Substitutions in a minibinder against a Bacillota alkaline-shock protein

The target is an alkaline-shock protein from Bacillota, or possibly one domain of it.

Target sequence: MAQEIHSDLGTINITEQVIATICGVAAMECYGLVGMAPRNVGEGLTDLLRRENYERGVDIQFHEDSISVQLYIVVEYGVKISEVARIVQERVKYAIENTLGLKVNRINVRVQGVRVTQPGRR

Starting design, a 64-residue minibinder: MSEREWLIENLIENFRQAIKIIRKFLEKAKENGEDAEKYERYLRYLEEEFEESLKEFPELRKKQ

Folding the sequences together gives this model.
Amino acid sequence: MAQEIHSDLGTINITEQVIATICGVAAMECYGLVGMAPRNVGEGLTDLLRRENYERGVDIQFHEDSISVQLYIVVEYGVKISEVARIVQERVKYAIENTLGLKVNRINVRVQGVRVTQPGRR
Amino acid sequence: MSEREWLIENLIENFRQAIKIIRKFLEKAKENGEDAEKYERYLRYLEEEFEESLKEFPELRKKQ
């Protein structure tokens, strides 16, 4: 689904998938994340998305001059949820605004799974 | 629509999801006779973190 977005850099015809991939890559740079999860996956037992498929874990909504993003993440056991969510929001917002030149309306982070250490298994 | 309201709702949902997920792991560990202590500890930690968030956003108590 291609969208035209007006920004300080002019009109850009950017696909939703490109934006979602950039968001997923930025999120994965944050401490406490194990990976991205696909939308509509059951809680607690989550197949992690490979890097080339990060867009399946990101929803983009376009507004007239901004975008809203929802990310589905899997976090590491023991993390502080409020800190991880805040860091992901900040990192993704930065990537959108500074790399893509788009305005951010909202960054929503959804914890879809938690990765726990398995006893005696590898 | 407000940024504050959106932030509050996002945080509540993330706590609910994390607690729900860890409760499932706890129940499964108990069924299998496995060590459940780490899950109980993390649940307590999450509940405490949620309570701290409620202090910062008092309106959360009214929405429940």
């Amino acid at each position: 689904m291609a969208q035209e977005i007006h920004s300080d850099l002019g009109t850009i015809n950017i696909t939703e998938q490109v934006i979602a991939t950039i968001c997923g890559v930025a999120a994965m740079e944050c401490y406490g994340l194990v990976g991205m999860a696909p939308r509509n996956v059951g809680e607690g037992l989550t197949d992690l998305l490979r890097r080339e498929n990060y867009e399946r874990g990101v929803d983009i909504q376009f507004h007239e001059d901004s975008i809203s993003v929802q990310l589905y993440i899997v976090v590491e056991y023991g993390v502080k949820i409020s800190e991880v969510a805040r860091i992901v929001q900040e990192r993704v917002k930065y990537a959108i605004e500074n790399t893509l030149g788009l305005k951010v309306n909202r960054i929503n982070v959804r914890v879809q799974g938690v990765r726990v250490t398995q006893p005696g298994r590898r | 629509m407000s940024e504050r309201e959106w932030l509050i709702e996002n945080l509540i949902e993330n706590f609910r999801q994390a607690i729900k997920i860890i409760r499932k792991f706890l129940e499964k560990a108990k069924e299998n006779g496995e060590d459940a202590e780490k899950y109980e500890r993390y649940l307590r930690y999450l509940e405490e973190e949620f309570e701290e968030s409620l202090k910062e956003f008092p309106e959360l108590r009214k929405k429940q």

All structures and binding effects described here are computed rather than measured.

1. Introducing E49I into the binder's second helix is predicted to lower binding relative to the starting design, which serves as the baseline. The substitution trades an acid for a branched hydrocarbon. Neither design can be placed reliably on the target, so contacts offer no explanation.

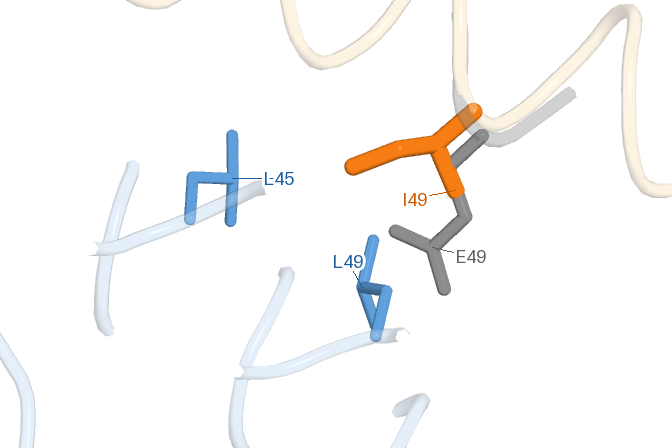
E49I near target L45 and L49, with the old binder overlaid on the new pose, the old side chain gray, the new orange and target residues blue. In every panel, a dashed line is a polar contact in that particular model; the description keeps to bonds found in a majority of the models.

2. Judged against the baseline, N10H confers diminished predicted binding. An imidazole ring replaces a small amide in the first helix, but the binder's position remains uncertain and the cause is unclear.

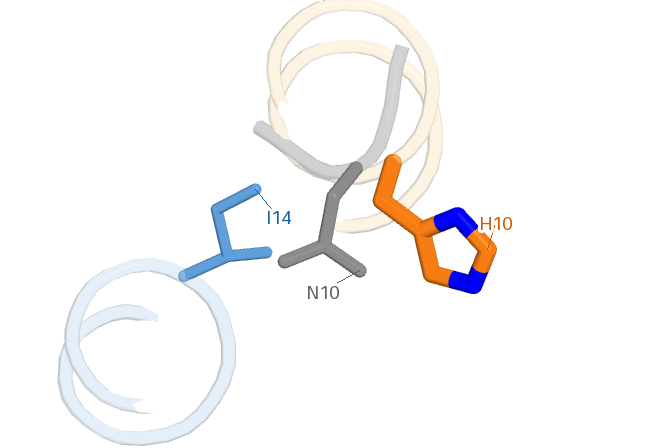
N10H near target I14, with the old binder overlaid on the new pose.

3. The model suggests that K24E with Y45L hinders recognition of the target. One substitution reverses a charge in the first helix, and the other removes an aromatic ring from the second. No dependable complex emerges, and their effects cannot be separated.

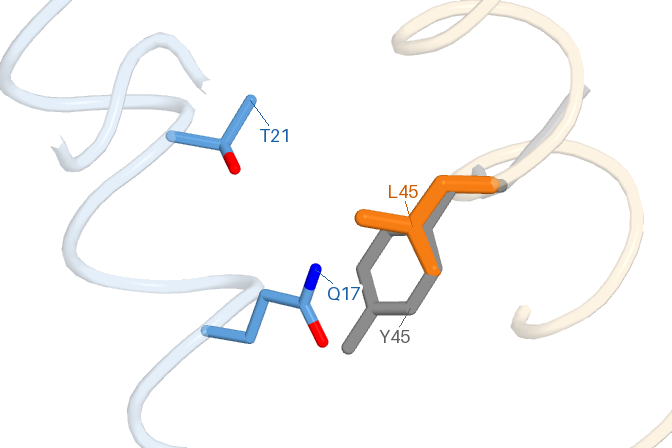
Y45L near target Q17 and T21, with the old binder overlaid on the new pose.

4. The N14R variant is expected to bind less tightly than the baseline. Arginine adds length and positive charge to the first helix, but no partner can be assigned to either residue with confidence.

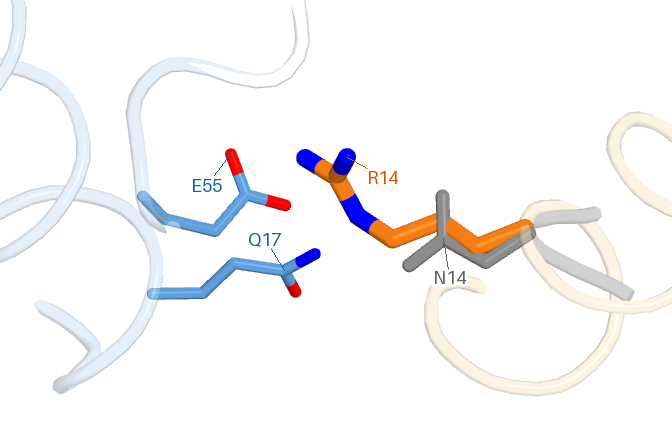
N14R near target Q17 and E55, with the old binder overlaid on the new pose.

5. Introduce Q17M, and the result is no appreciable shift in predicted binding. The methionine, in the first helix, rests against target E43, whereas the glutamine has no reliable placement. This contact brings no clear advantage, and the starting design remains the baseline.

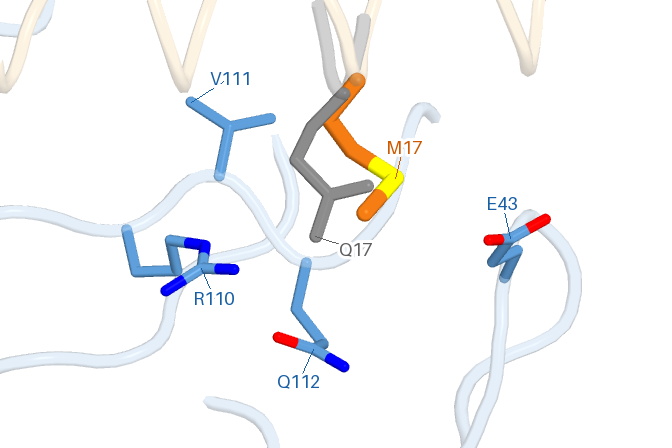
Q17M with target E43, R110, V111 and Q112.

6. K24R with Y42I can be regarded as a downgrade to predicted binding. The first substitution keeps a positive charge, while the second exchanges a tyrosine in the second helix for a smaller aliphatic residue. The binding mode is still unresolved, and neither can be singled out.

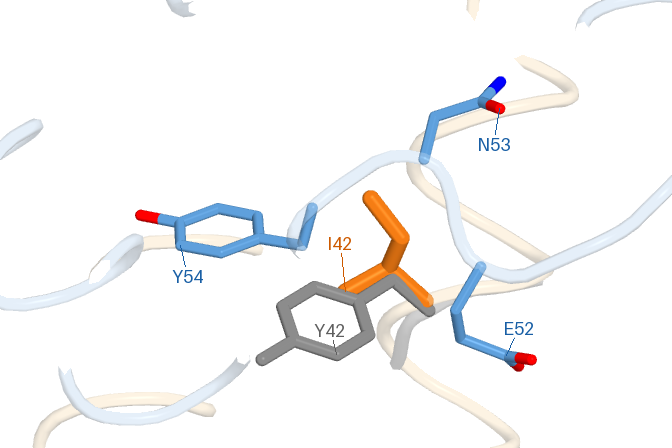
Y42I near target E52, N53 and Y54, with the old binder overlaid on the new pose.

7. Introducing E49D raises predicted binding greatly. The binder now adopts a well-defined position, in which D49 lies against target K80 and hydrogen-bonds to the backbone of I81 and S82 and to the S82 side chain. Aspartate probably caps the start of this target helix, where backbone amides need acceptors. Glutamate may be too long for that geometry, and isoleucine has no acceptor in its side chain. This design becomes the baseline.

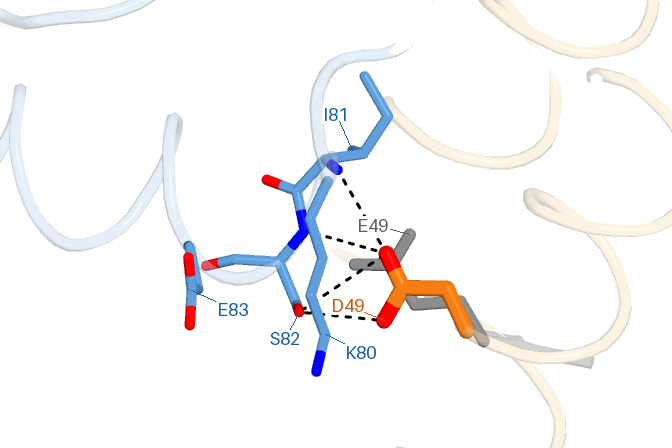
E49D with target K80, I81, S82 and E83.

8. Against the new baseline, Y39R with Y45E confers sharply diminished predicted binding. In the baseline, these second-helix tyrosines lie against target V116 and K80, respectively. With both rings replaced by charged groups, the binder loses its defined placement. Lost packing is a plausible cause, although the share of each substitution is unknown.

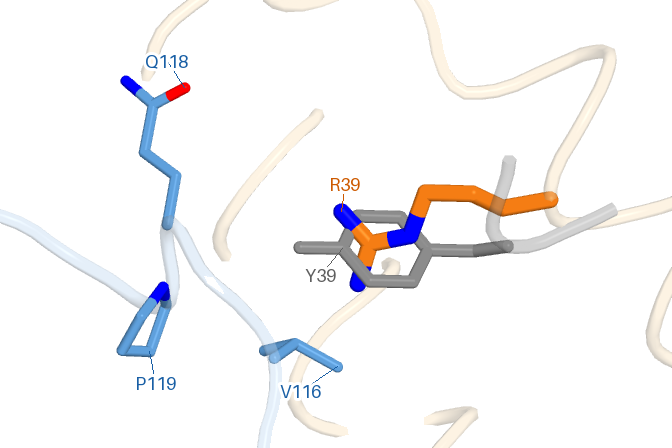
Y39R near target V116, Q118 and P119, with the variant overlaid on the earlier design's pose.

9. The model suggests that N10H, now combined with D49, severely hinders recognition. Binder N10 hydrogen-bonds to target Q89 and the backbone of V109, and touches N108. With histidine, the complex is no longer reliably predicted. The compact amide appears to fit between the target's helix and strand in a way that the ring cannot.

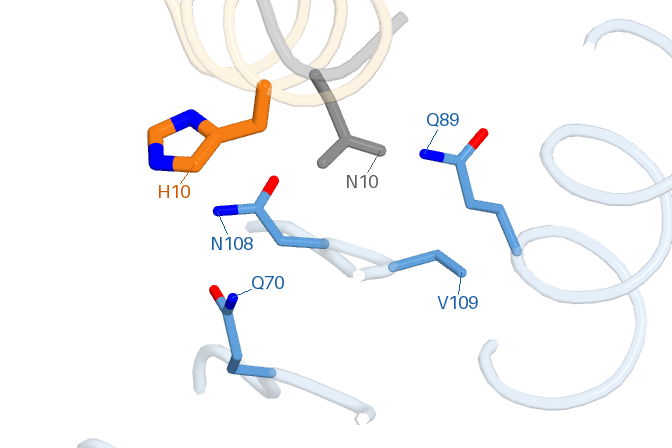
N10H near target Q70, Q89, N108 and V109, with the variant overlaid on the earlier design's pose.

10. The variant with L7Y and E13Y is expected to bind more tightly than the baseline. In the first helix, L7 only grazes target Q89, whereas Y7 lies along A85, R86 and Q89 and hydrogen-bonds to R86 and the S82 backbone. Y13 rests against target R110, which E13 hardly reaches. Binder E9 also gains a salt bridge to target R106, while N10 and Q17 gain hydrogen bonds to the backbone of target I107 and V111, respectively. Both rings plausibly cover more surface, though neither is tested alone. Both are carried forward.

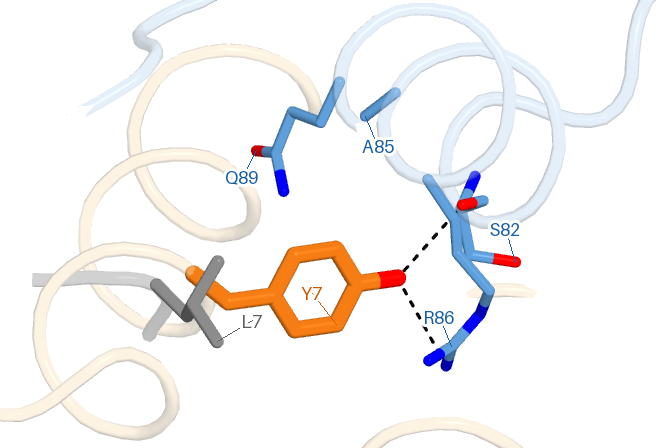
L7Y with target S82, A85, R86 and Q89.

11. Introduce Q17Y, and predicted binding declines steeply. Binder Q17 hydrogen-bonds to target E43 and the V111 backbone. The tyrosine touches E43, V111 and Q112 but forms neither bond. Since methionine is tolerated in the starting design, the bulk of the ring may matter as well as the lost bonds.

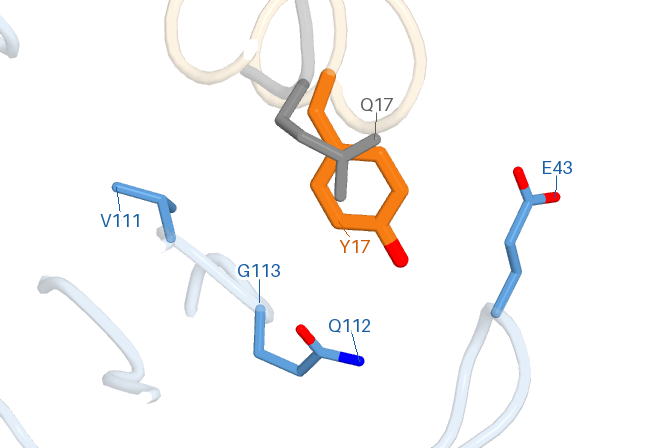
Q17Y with target E43, V111, Q112 and G113.

12. K38D amounts to a downgrade in predicted binding. This second-helix position keeps its backbone hydrogen bond to target Y77, but aspartate loses the lysine's packing against Y77 and V116, probably because it is too short. Binder Y7 also loses its hydrogen bonds. New contacts elsewhere, including those of binder I22 and Y39 with Y77, do not compensate.

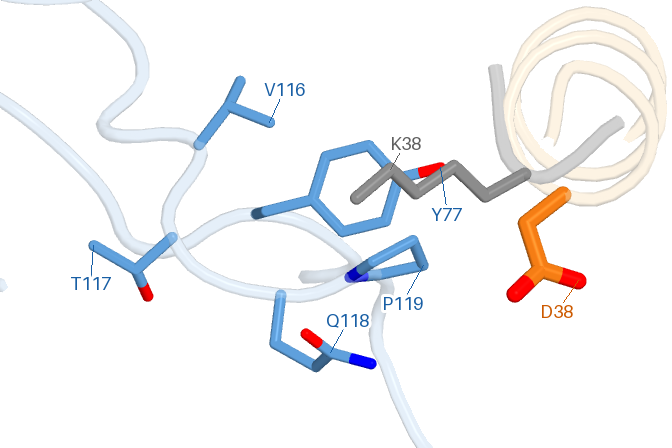
K38D with target Y77, V116, T117, Q118 and P119.

13. Introducing Y45N is predicted to lower binding substantially. The tyrosine lies against target K80, whereas the asparagine hydrogen-bonds to target Y77 instead. Binder Y7, E9 and N10 each lose a polar interaction as well. The ring may help seat the whole binder, a reading consistent with the declines in both paired designs that replace it.

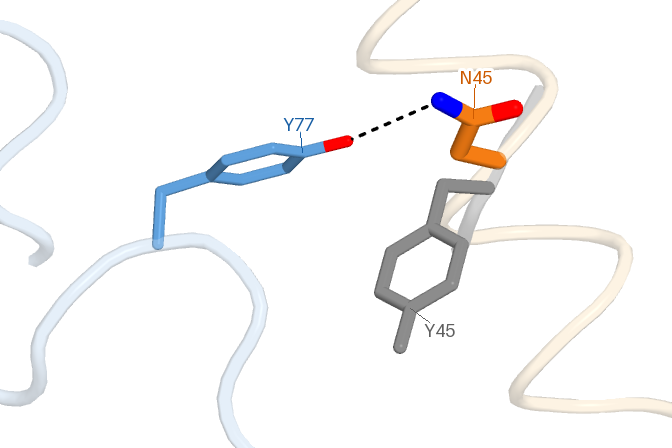
Y45N near target Y77, with the old binder overlaid on the new pose.

14. Judged against the baseline, L11Q confers weaker predicted binding. Both residues touch target S82 from the first helix, so the direct contact explains little. Binder Y13 and Y39 gain contacts, but Y7 loses its bond to the S82 backbone and its packing against R86, and E9 loses its salt bridge. Leucine may hold the neighboring residues in place better than a polar side chain does.

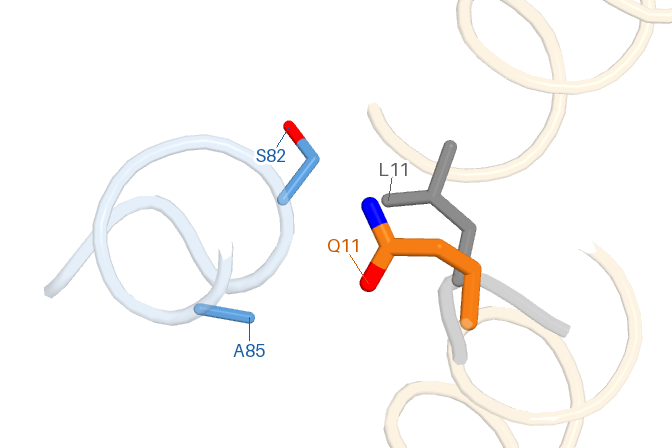
L11Q with target S82 and A85.

15. The model suggests that I22L has little effect on recognition. The isoleucine, in the first helix, touches target V114, while the leucine has no persistent target partner. That contact therefore seems dispensable, at least when the residue stays hydrophobic. The baseline retains I22.

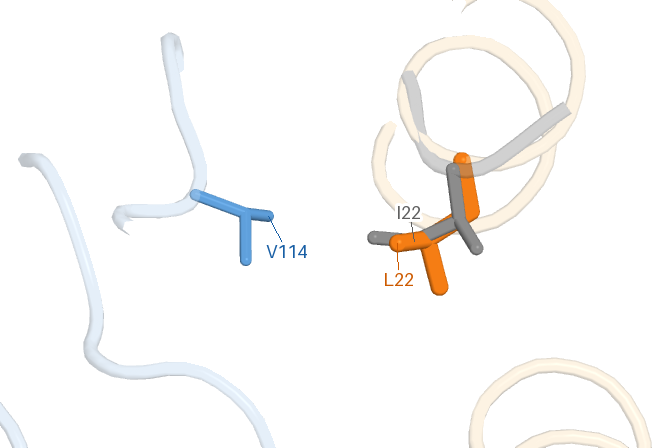
I22L with target V114.

16. The Y42Q variant is expected to bind far less tightly than the baseline. Binder Y42 spans the target loop at Y77, G78 and V79 and hydrogen-bonds to the V79 backbone. Glutamine still touches Y77 and bonds to the G78 backbone instead, but covers less of the loop, and binder D49 loses its bond to the S82 backbone. The loop appears to favor tyrosine's broad ring and hydroxyl together.

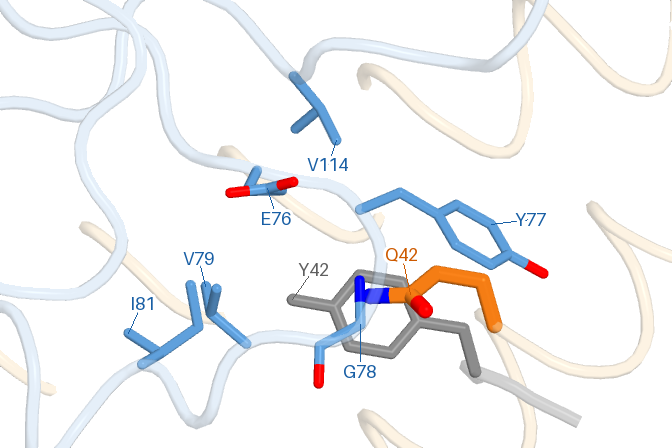
Y42Q with target E76, Y77, G78, V79, I81 and V114.

17. Introduce N14M, and predicted binding improves greatly. Binder N14 touches target V111 and hydrogen-bonds to the backbone of V109 and V111. Methionine gives up those bonds and reaches into a hydrophobic pocket lined by I81, V84, A85, V109 and V111. Burying a flexible, nonpolar chain there probably outweighs both the lost bonds and a lost salt bridge between binder E56 and target R86. This design becomes the baseline.

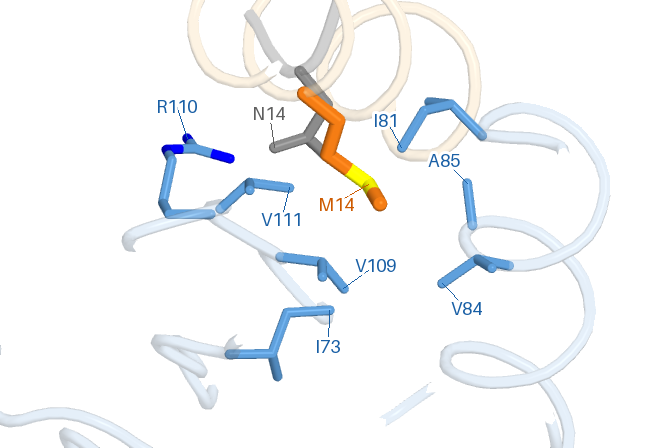
N14M with target I73, I81, V84, A85, V109, R110 and V111.

18. E3P with I22E represents a large downgrade in predicted binding. Binder E3 forms a salt bridge with target K93 and I22 touches target V114, but neither replacement keeps a steady contact. The binder shifts, and its W6, Y7 and M14 each lose some packing. Either the missing salt bridge or a new charge near a hydrophobic surface could be responsible.

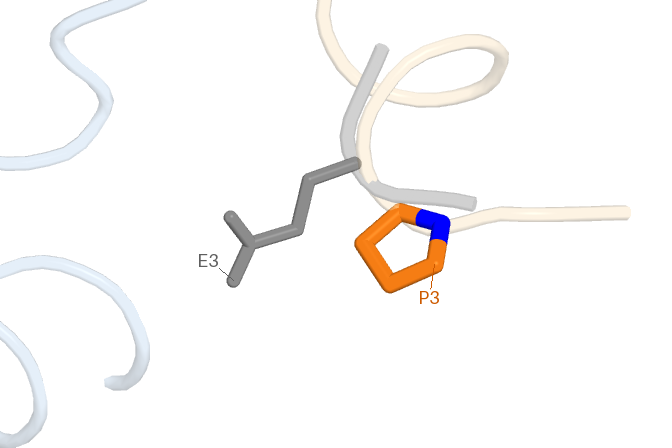
E3P, with the old binder overlaid on the new pose and no target residue close enough to draw.

19. Introducing W6E with M14S leaves predicted binding about the same. In the first helix, W6 lies against target Q89, R106 and I107, whereas E6 forms a salt bridge with R106 and a hydrogen bond with N108. S14 leaves most of the pocket unfilled but keeps contact with target V111 and bonds to its backbone. Binder N10 also rearranges its contacts. Polar gains may offset the lost packing, though the separate effects are unknown. The baseline is unchanged.

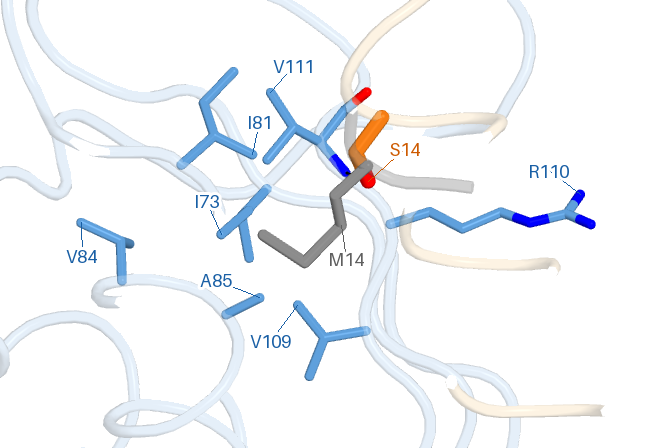
M14S with target I73, I81, V84, A85, V109, R110 and V111.

The best design overall is design 17, which carries L7Y, E13Y, N14M and E49D. It has a confidently modelled interface and is predicted to bind far better than the starting design.

Final sequence: MSEREWYIENLIYMFRQAIKIIRKFLEKAKENGEDAEKYERYLRYLEEDFEESLKEFPELRKKQ

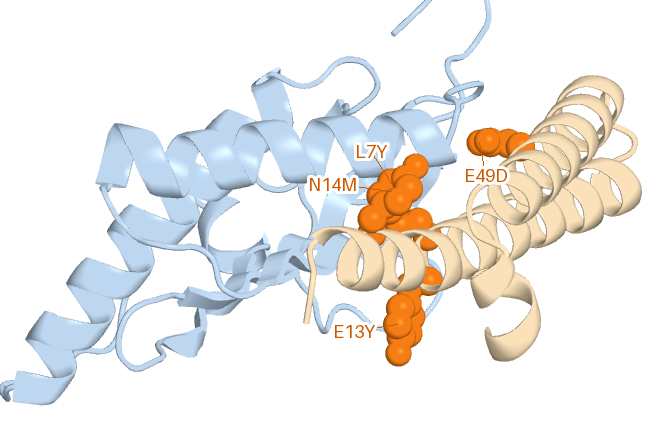
The final complex, with the target pale blue, the binder pale orange and the side chains that differ from the start as orange spheres.

The predictions favor a binder that covers the target's 77–80 loop, the helix beginning at I81 and the neighboring strand residues from R106 to V114. On the second helix, they favor a short acid at position 49 to cap the target helix, tyrosine at 42 across the loop, tyrosine at 45 against target K80, and a long side chain at 38 to reach target Y77 and V116.

On the first helix, they favor asparagine at 10 for hydrogen bonds to the strand backbone and methionine at 14 for the hydrophobic pocket, although serine at 14 with glutamate at 6 scores as a comparable alternative. Tyrosines at 7 and 13 are favored as a pair, against target R86 and R110, respectively. Leucine suits position 11, glutamine suits 17, and either isoleucine or leucine serves at 22.

The substitutions to avoid, on these predictions, are histidine at 10, tyrosine at 17, glutamine at 11, aspartate at 38 and smaller polar residues at 42 or 45, along with the pairs Y39R with Y45E and E3P with I22E. A new hydrogen bond does not by itself make up for lost aromatic packing on the target's loop.